Scientist: The target is deoxynucleotide monophosphate kinase from Burkholderia.

Target sequence: MTVKRLLLLSGAMRAGKSSVAYALKENHDFSGISSGGYLRTCGKRGAVSDMRSWLQETGDQLDIETDFAWVVDAVTIPAIAASPSVENWLFDAVRKPRQVEHFRAHFGQIVRHVHLSASEDVLRERYVVGVAPGDAAYVAAITHPNEIAARSLGAMADEIFDSTTLRASDIAARIIDAWLGVTHE

Starting minibinder sequence: SAQALAEIHSAAVNIYIEYLPLERRRAASGGVDSDDDRREFRSLKRRAREAVRALRSGLREIRKNPSSSSDLVRKGYESIMAKLIRAFGLPS

Predicted complex (target, then binder):
Amino acid sequence: MTVKRLLLLSGAMRAGKSSVAYALKENHDFSGISSGGYLRTCGKRGAVSDMRSWLQETGDQLDIETDFAWVVDAVTIPAIAASPSVENWLFDAVRKPRQVEHFRAHFGQIVRHVHLSASEDVLRERYVVGVAPGDAAYVAAITHPNEIAARSLGAMADEIFDSTTLRASDIAARIIDAWLGVTHE
Amino acid sequence: SAQALAEIHSAAVNIYIEYLPLERRRAASGGVDSDDDRREFRSLKRRAREAVRALRSGLREIRKNPSSSSDLVRKGYESIMAKLIRAFGLPS
């Protein structure tokens, strides 16, 4: 079986998704799949005044139009088809429950969903690093509907890891160890 | 080639995604089409016919080298082909 693993990451912004993704790619032979590249090929760039809002709006519209299936159909299946020798795949930002459902429906038991959490104090401290935004900016960021949805995914994940105390490389190793135990059962 | 198989799938999915807003507009207007919507549908149907042909050709290539990875891609091919056939009334 050429494709052995498809890992879905979720978690609050600053929960450590990028650092865990990096460790998986560098130390555990994972290849990343990004929806951002696909989004940049979509739509007309002059439709919205700034790039950030345009990418978010385009992704929200695709969720509505495709019943959240675009992350599988338009992004993930083509990536796998283009690289048939890659065994371990990482989709490093699922944000909606229906996206996870589509991954499980198409890929079956090779899917594992991991959610990263951290204490609110740690998430806030990580958010203000290098930017120094006010409390209102952080509150606005964490109350955005897409961030609320992303934070909620822990309830459906196969595993939750707390990045408050665990390093990204330790979390990555535990993900692999837990996966090996699941394949024995 | 692997890149060609991926491009066939991507092109087919993109045609279907382009169709979905048109389907929504037609449903919202009770099936009444503007001249622009009729023109758009005909263009999409022509492209969908070509895409289904390419998907069938790609399925033949996939069958030549079966594996569990090729089964996941084949499942995707069959799914999008069925959607295009249904959306545009194409031959099975």
């Amino acid at each position: 079986m050429t494709v052995k693993r498809l890992l879905l990451l979720s978690g609050a912004m600053r929960a450590g998704k990028s650092s865990v993704a990096y460790a998986l790619k560098e130390n555990h032979d994972f290849s990343g799949i990004s929806s951002g590249g696909y989004l940049r090929t979509c739509g007309k760039r002059g439709a919205v005044s700034d790039m950030r809002s345009w990418l978010q709006e385009t992704g929200d519209q695709l969720d509505i139009e495709t019943d959240f299936a675009w992350v599988v159909d338009a992004v993930t299946i083509p990536a796998i088809a283009a690289s048939p020798s890659v065994e371990n795949w990482l989709f490093d930002a699922v944000r909606k429950p229906r996206q996870v459902e589509h991954f499980r429906a198409h890929f079956g038991q090779i899917v594992r969903h991991v959610h990263l959490s951290a204490s609110e104090d740690v998430l806030r401290e990580r958010y203000v690093v290098g930017v120094a935004p006010g409390d209102a900016a952080y509150v606005a960021a964490i109350t955005h509907p897409n961030e609320i949805a992303a934070r909620s995914l822990g309830a459906m994940a196969d595993e939750i890891f707390d990045s408050t105390t665990l390093r990204a490389s330790d979390i990555a190793a535990r993900i692999i160890d837990a996966w090996l135990g699941v394949t024995h059962e | 080639s692997a890149q060609a198989l991926a491009e066939i799938h991507s092109a087919a999915v993109n045609i279907y995604i382009e169709y979905l807003p048109l389907e929504r507009r037609r449903a919202a207007s009770g099936g009444v089409d503007s001249d622009d919507d009729r023109r758009e549908f005909r263009s999409l149907k022509r492209r969908a016919r070509e895409a289904v042909r390419a998907l069938r050709s790609g399925l033949r290539e996939i069958r030549k080298n079966p594996s569990s990875s090729s089964d996941l891609v084949r499942k995707g091919y069959e799914s999008i082909m069925a959607k295009l056939i249904r959306a545009f009334g194409l031959p099975s």

Colleague: Every structure here, and every verdict on whether binding rises, falls or holds, is computed rather than measured.

Scientist: Characterise the predicted binding outcome of Leu72Ala, in the binder's third helix.

Colleague: Greatly impaired binding is predicted. Leu72 rests against target Phe107 and makes a backbone hydrogen bond with target His106. With alanine, no reliable complex emerges. Alanine keeps the backbone, so the missing hydrophobic bulk is the likely cause.

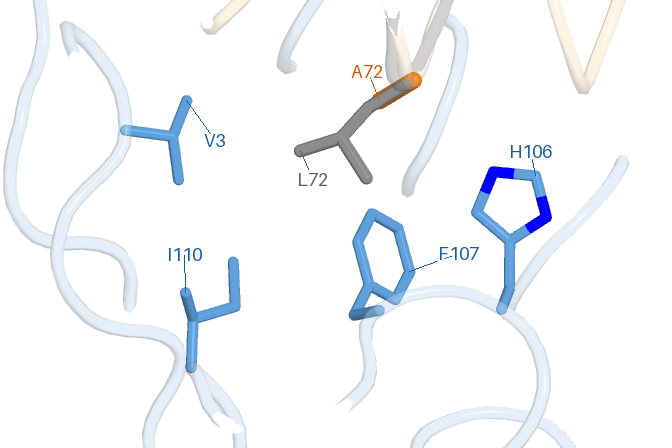
Leu72Ala overlaid on the parent pose near target Val3, His106, Phe107 and Ile110, with the old side chain gray, the new one orange and target residues blue. Throughout, dashed lines are the polar contacts of just the one model drawn; the description keeps to bonds found in a majority of the models.

Scientist: Would Ile80Met, in the same helix, hurt the binder's grip?

Colleague: No, it is predicted to improve it. Ile80 has no consistent target contact, whereas methionine, longer and more flexible, reaches target Asp73. Binder His9 gains a hydrogen bond to that aspartate's backbone, apparently helping to outweigh the loss of its contact with target Pro78 and of binder Lys83's salt bridge to target Asp73. This mutant becomes the parent sequence.

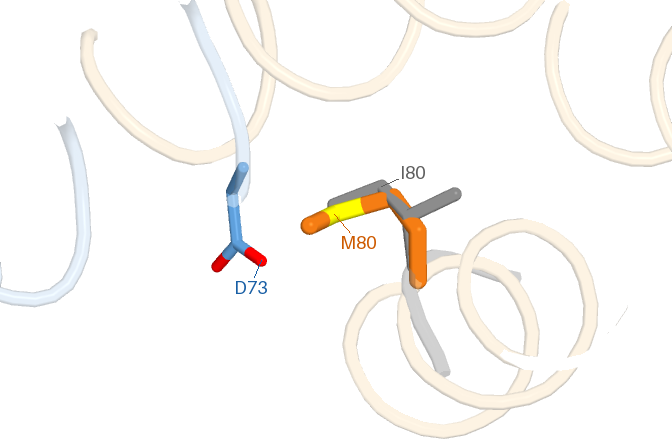
Ile80Met beside target Asp73.

Scientist: Where does Ala6Ser, in the first helix, stand relative to the parent sequence?

Colleague: Far behind in predicted binding. Ala6 nestles against target Pro78, Ala81 and Ala82. Serine still touches both alanines and hydrogen-bonds to the proline's backbone, while binder Ser69 loses contact with target Thr2. The new bond probably cannot repay the cost of burying a hydroxyl in this nonpolar patch.

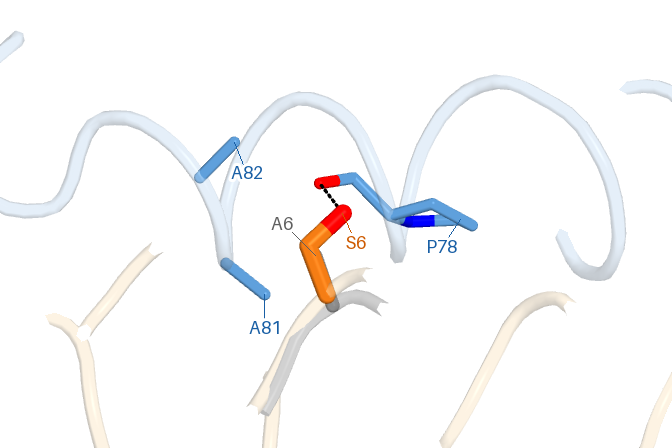
Ala6Ser with target Pro78, Ala81 and Ala82.

Scientist: What does Gln3Met, near the start of that helix, do to affinity?

Colleague: It lowers predicted affinity sharply. Gln3 only grazes target Ala82, and methionine finds no lasting partner. Binder Ala2 loses target Ala82 and Pro84, and binder Ala6 loses target Pro78. Other contacts appear, including the Lys83 salt bridge to target Asp73, but a looser fit at the helix tip may matter more.

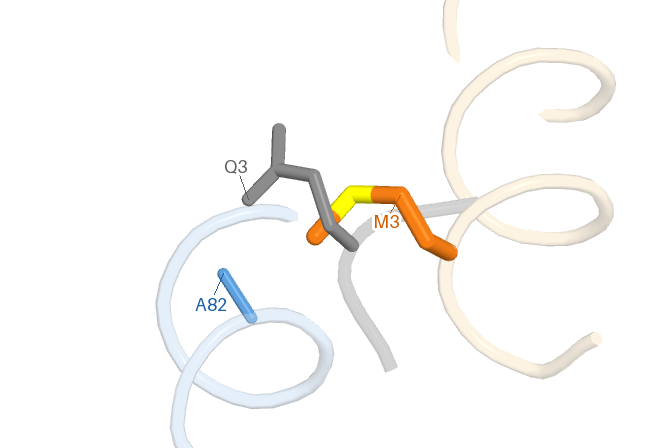
Gln3Met near target Ala82.

Scientist: Hypothetically, would Ile17Asp together with Lys75Leu make binding worse or better?

Colleague: Much worse, by prediction, with no dependable docking. In the first helix, Ile17 lies against target Leu62 and Thr66. In the third, Lys75 hydrogen-bonds to the backbones of target Ala105 and His106. Aspartate puts charge on a hydrophobic contact, and leucine's side chain cannot hydrogen-bond, so either or both could be responsible.

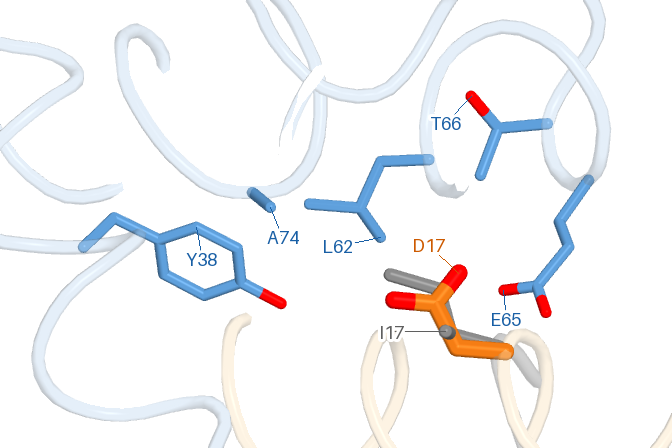
Ile17Asp overlaid on the parent pose, with target Tyr38, Leu62, Glu65, Thr66 and Ala74.

Scientist: Characterise the expected outcome of Pro21Met, in the first helix.

Colleague: Severely impaired binding is expected. Pro21 merely brushes target Glu65, yet the methionine mutant has no convincing bound arrangement. So faint a contact doesn't explain this, though proline may shape the helix in a way the interface needs.

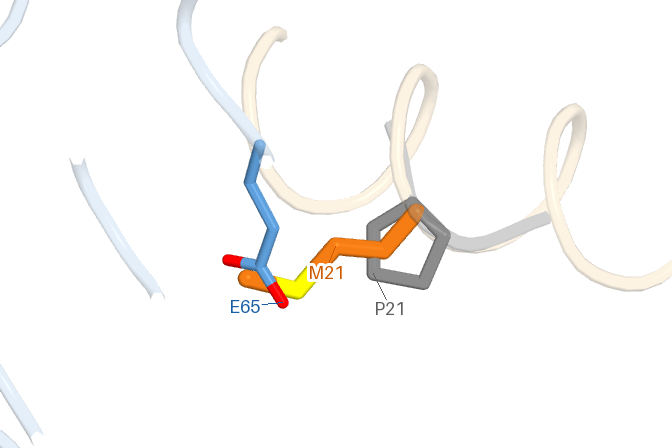
Pro21Met overlaid on the parent pose beside target Glu65.

Scientist: Would Asn14Val, in the first helix, with Ser67Thr, in the loop before the third, hurt the grip?

Colleague: Yes, the pair is predicted to weaken it greatly. Asn14 hydrogen-bonds to target Tyr38, which valine's side chain cannot do, and Ser67 skims target Met1. Neither replacement holds a target contact. Binder Ala2 and Ala6 also lose packing, despite gains elsewhere. The lost hydrogen bond is a plausible cause, but the two effects can't be separated.

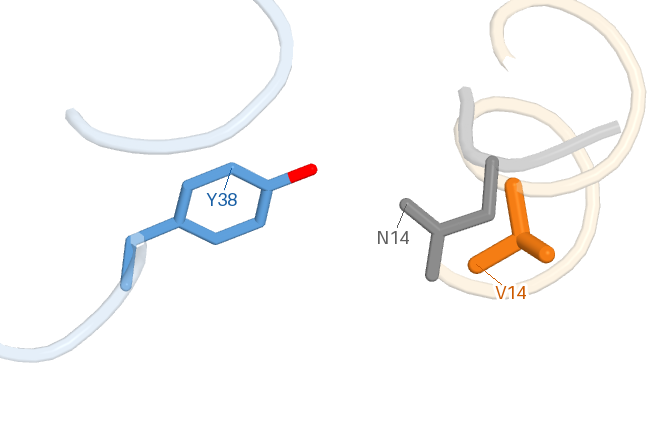
Asn14Val beside target Tyr38.

Scientist: Where does Val13Lys, in the first helix, stand against the parent sequence?

Colleague: Far behind in modelled binding. Val13 fits against target Asp73 and Ala74, and lysine yields no credible complex. A positive charge near an aspartate sounds attractive, but this spot probably lacks room for a long, charged side chain.

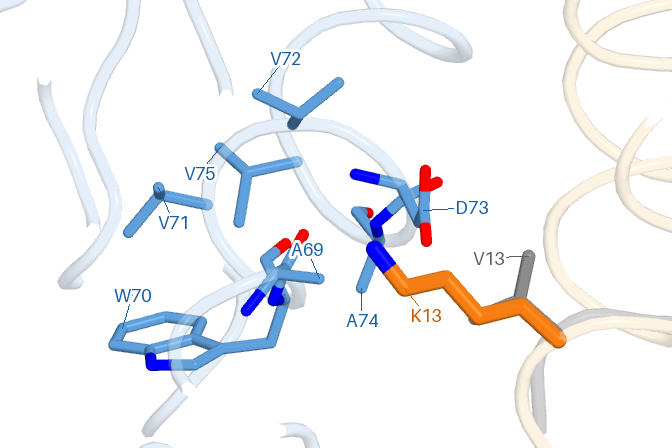
Val13Lys overlaid on the parent pose, with target residues Ala69 through Val75.

Scientist: What does the loop substitution Ser67Val do to affinity?

Colleague: It lowers predicted affinity. Valine trades serine's faint touch on target Met1 for packing against target Pro84. Binder Ser68 and His9 pick up target Met1 and Pro78, respectively, while binder Ser69 loses target Thr2. These contacts don't readily explain the decline; a branched side chain may suit the loop poorly.

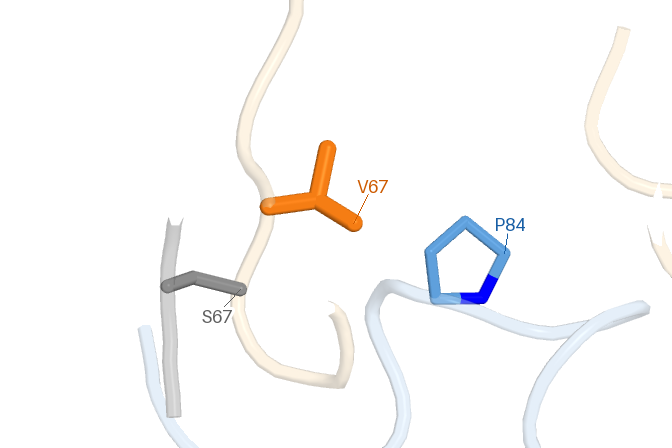
Ser67Val near target Pro84, with the parent overlaid on the mutant's pose.

Scientist: Hypothetically, would Ser68Thr, at the start of the third helix, make binding worse or better?

Colleague: Better, the prediction says. Ser68 hydrogen-bonds to target Thr2. Threonine keeps that bond and also packs against the same residue, presumably thanks to its extra methyl group. Binder Leu72 meanwhile exchanges packing on target Val3 for target His106. Thr68 joins Met80 in the parent sequence.

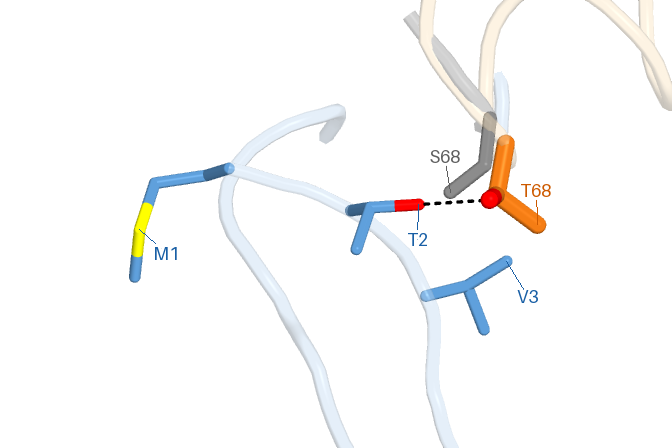
Ser68Thr with target Met1, Thr2 and Val3.

Scientist: Characterise the predicted outcome of Ala2Arg, at the tip of the first helix.

Colleague: Predicted binding is greatly impaired. Ala2 sits against target Ala82 and Pro84, while arginine scarcely reaches the proline. Despite some new packing, distant contacts disappear, including binder Asn14's bond to target Tyr38 and binder Ile17's contact with target Thr66. That suggests the bulky, charged residue displaces the helix.

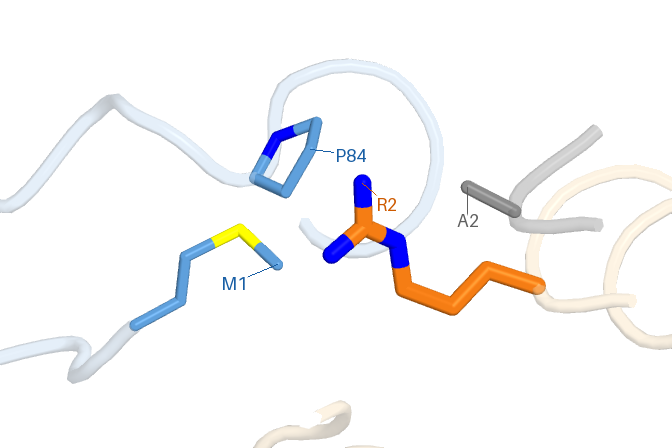
Ala2Arg near target Met1 and Pro84, with the parent overlaid on the mutant's pose.

Scientist: Would Leu72Glu hurt the grip?

Colleague: Yes, severely, according to the prediction. Leucine packs against target His106 and Phe107, whereas glutamate leaves no trustworthy binding mode. It has length, but burying its charge against this largely nonpolar surface is probably too costly.

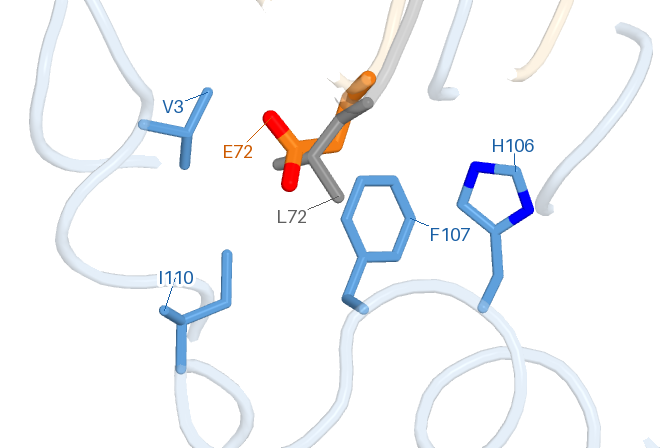
Leu72Glu with target Val3, His106, Phe107 and Ile110.

Scientist: Where does Leu72Met stand relative to the parent sequence?

Colleague: About level in predicted binding. Methionine preserves the packing on target His106 and Phe107 and the backbone hydrogen bond to the histidine. A hydrophobic side chain of similar size seems to serve equally well. The parent sequence keeps leucine.

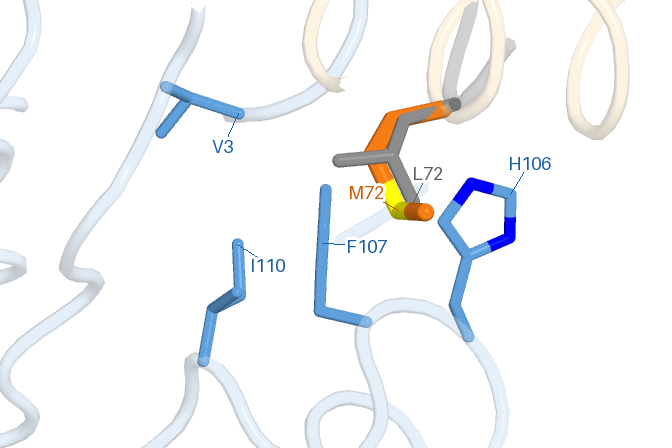
Leu72Met with target Val3, His106, Phe107 and Ile110.

Scientist: What do Ser70Tyr and Leu72Tyr, both in the third helix, do to affinity together?

Colleague: They raise predicted affinity. Ser70 has no regular partner, but Tyr70 lies against target Pro84. Tyr72 retains leucine's contacts, adds target Val3 and Ile110, and hydrogen-bonds to the backbone of target Phe107. Binder Ser69 also gains hydrogen bonds to target Thr2 and the backbone of target Pro84. Both rings cover nonpolar surface, so neither can take sole credit. Both enter the parent sequence.

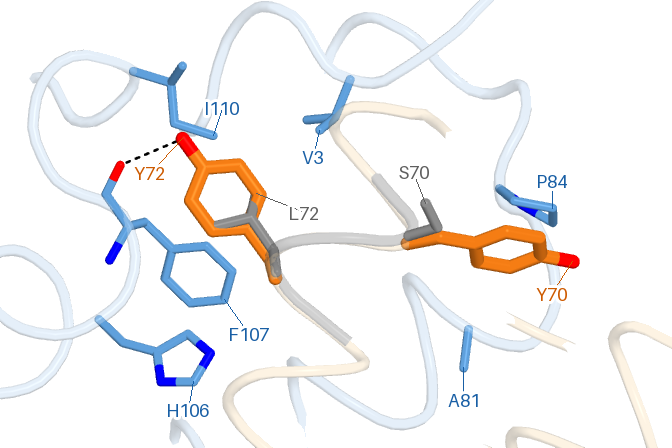
Ser70Tyr and Leu72Tyr with target Val3, Ala81, Pro84, His106, Phe107 and Ile110.

Scientist: Hypothetically, would Lys75Glu make binding worse or better?

Colleague: Worse, as modelled. Lys75 packs on target His106 and hydrogen-bonds to its backbone and that of target Ala105. Glutamate makes only glancing contact with the histidine. Lysine's amino group can donate hydrogen bonds to backbone carbonyls and a carboxylate cannot, which likely explains the drop.

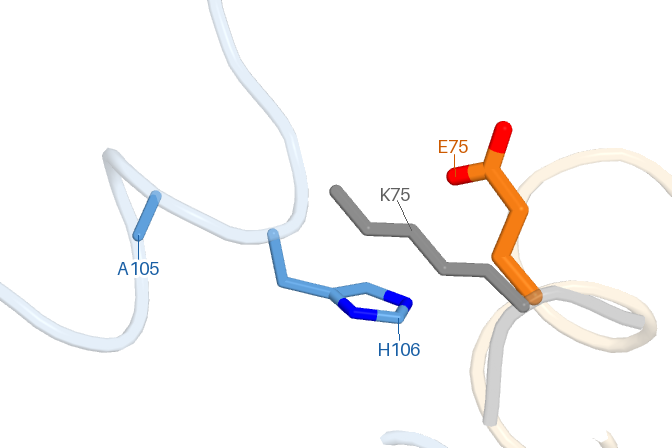
Lys75Glu with target Ala105 and His106.

Scientist: Characterise the expected outcome of Tyr72Gln.

Colleague: Expect greatly impaired binding. Tyrosine spans target Val3, His106, Phe107 and Ile110, and with glutamine the prediction settles on no reliable complex. Glutamine is uncharged and can hydrogen-bond, so this suggests that hydrophobic surface is the main requirement here.

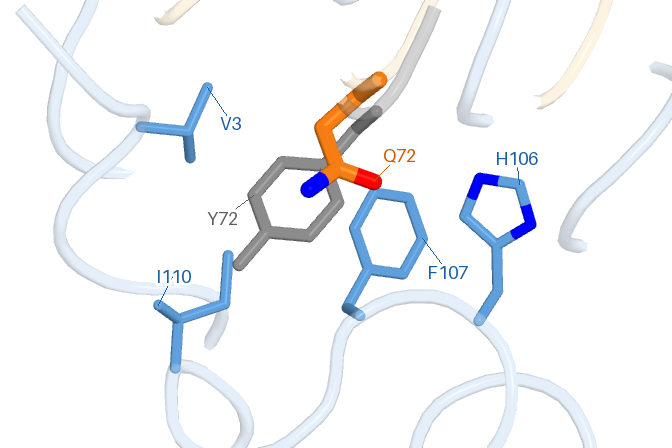
Tyr72Gln with target Val3, His106, Phe107 and Ile110.

Scientist: Would Tyr72Trp hurt the grip?

Colleague: Yes, it is predicted to weaken it. Tryptophan keeps the backbone bond to target His106 and still contacts target Phe107 and Ile110. It gives up packing on target Val3 and His106, along with the hydrogen bond to the phenylalanine's backbone. Binder Thr68 and Ser69 also lose hydrogen bonds to target Thr2. The larger ring probably fits less well and disturbs its neighbours, and tyrosine stays.

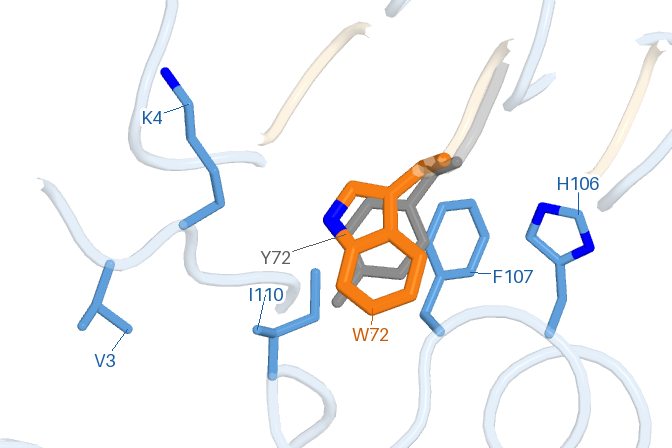
Tyr72Trp with target Val3, Lys4, His106, Phe107 and Ile110.

Scientist: Which design comes out best overall?

Colleague: The one carrying Ser68Thr, Ser70Tyr, Leu72Tyr and Ile80Met. It has a confidently modelled interface and far better predicted binding than the starting design.

Final sequence: SAQALAEIHSAAVNIYIEYLPLERRRAASGGVDSDDDRREFRSLKRRAREAVRALRSGLREIRKNPSTSYDYVRKGYESMMAKLIRAFGLPS

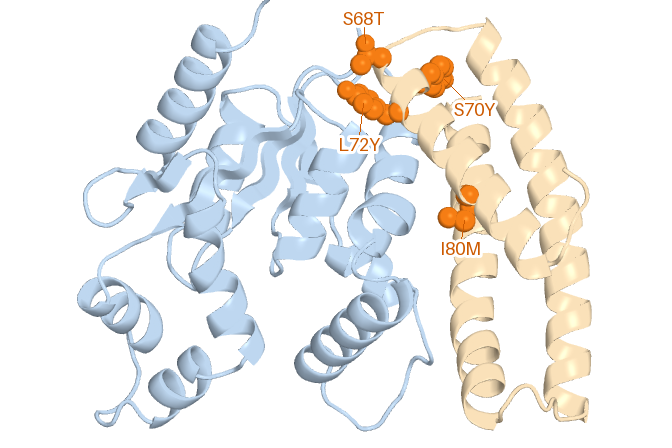
The final complex, with the target pale blue, the binder pale orange and side chains that differ from the start as orange spheres.

Scientist: What does this target want from a binder?

Colleague: On the binder's third helix, the predictions favor a sizeable, mostly hydrophobic residue at 72, facing target Val3, His106, Phe107 and Ile110. Leucine and methionine serve, and the best design pairs tyrosine there with Tyr70 against target Pro84. They also favor Thr68 against target Thr2, Lys75 bonding to the target backbone, and Met80, which reaches target Asp73 when first introduced.

On the first helix, they favor compact nonpolar residues: Ala2 and Ala6 against the target patch from Pro78 to Pro84, and Val13 against target Asp73 and Ala74. Binder Ile17 on target Leu62 and Thr66, and binder Asn14 bonded to target Tyr38, look worth keeping, though each changes only in a double mutant.

They disfavor alanine, glutamate or glutamine at binder position 72, and tryptophan falls short of tyrosine there. They also argue against long, charged residues at 2 and 13, a hydroxyl at 6 and an acid at 75. Even binder Gln3, Pro21 and Ser67, which hardly meet the target, are predicted to do better than their nonpolar replacements.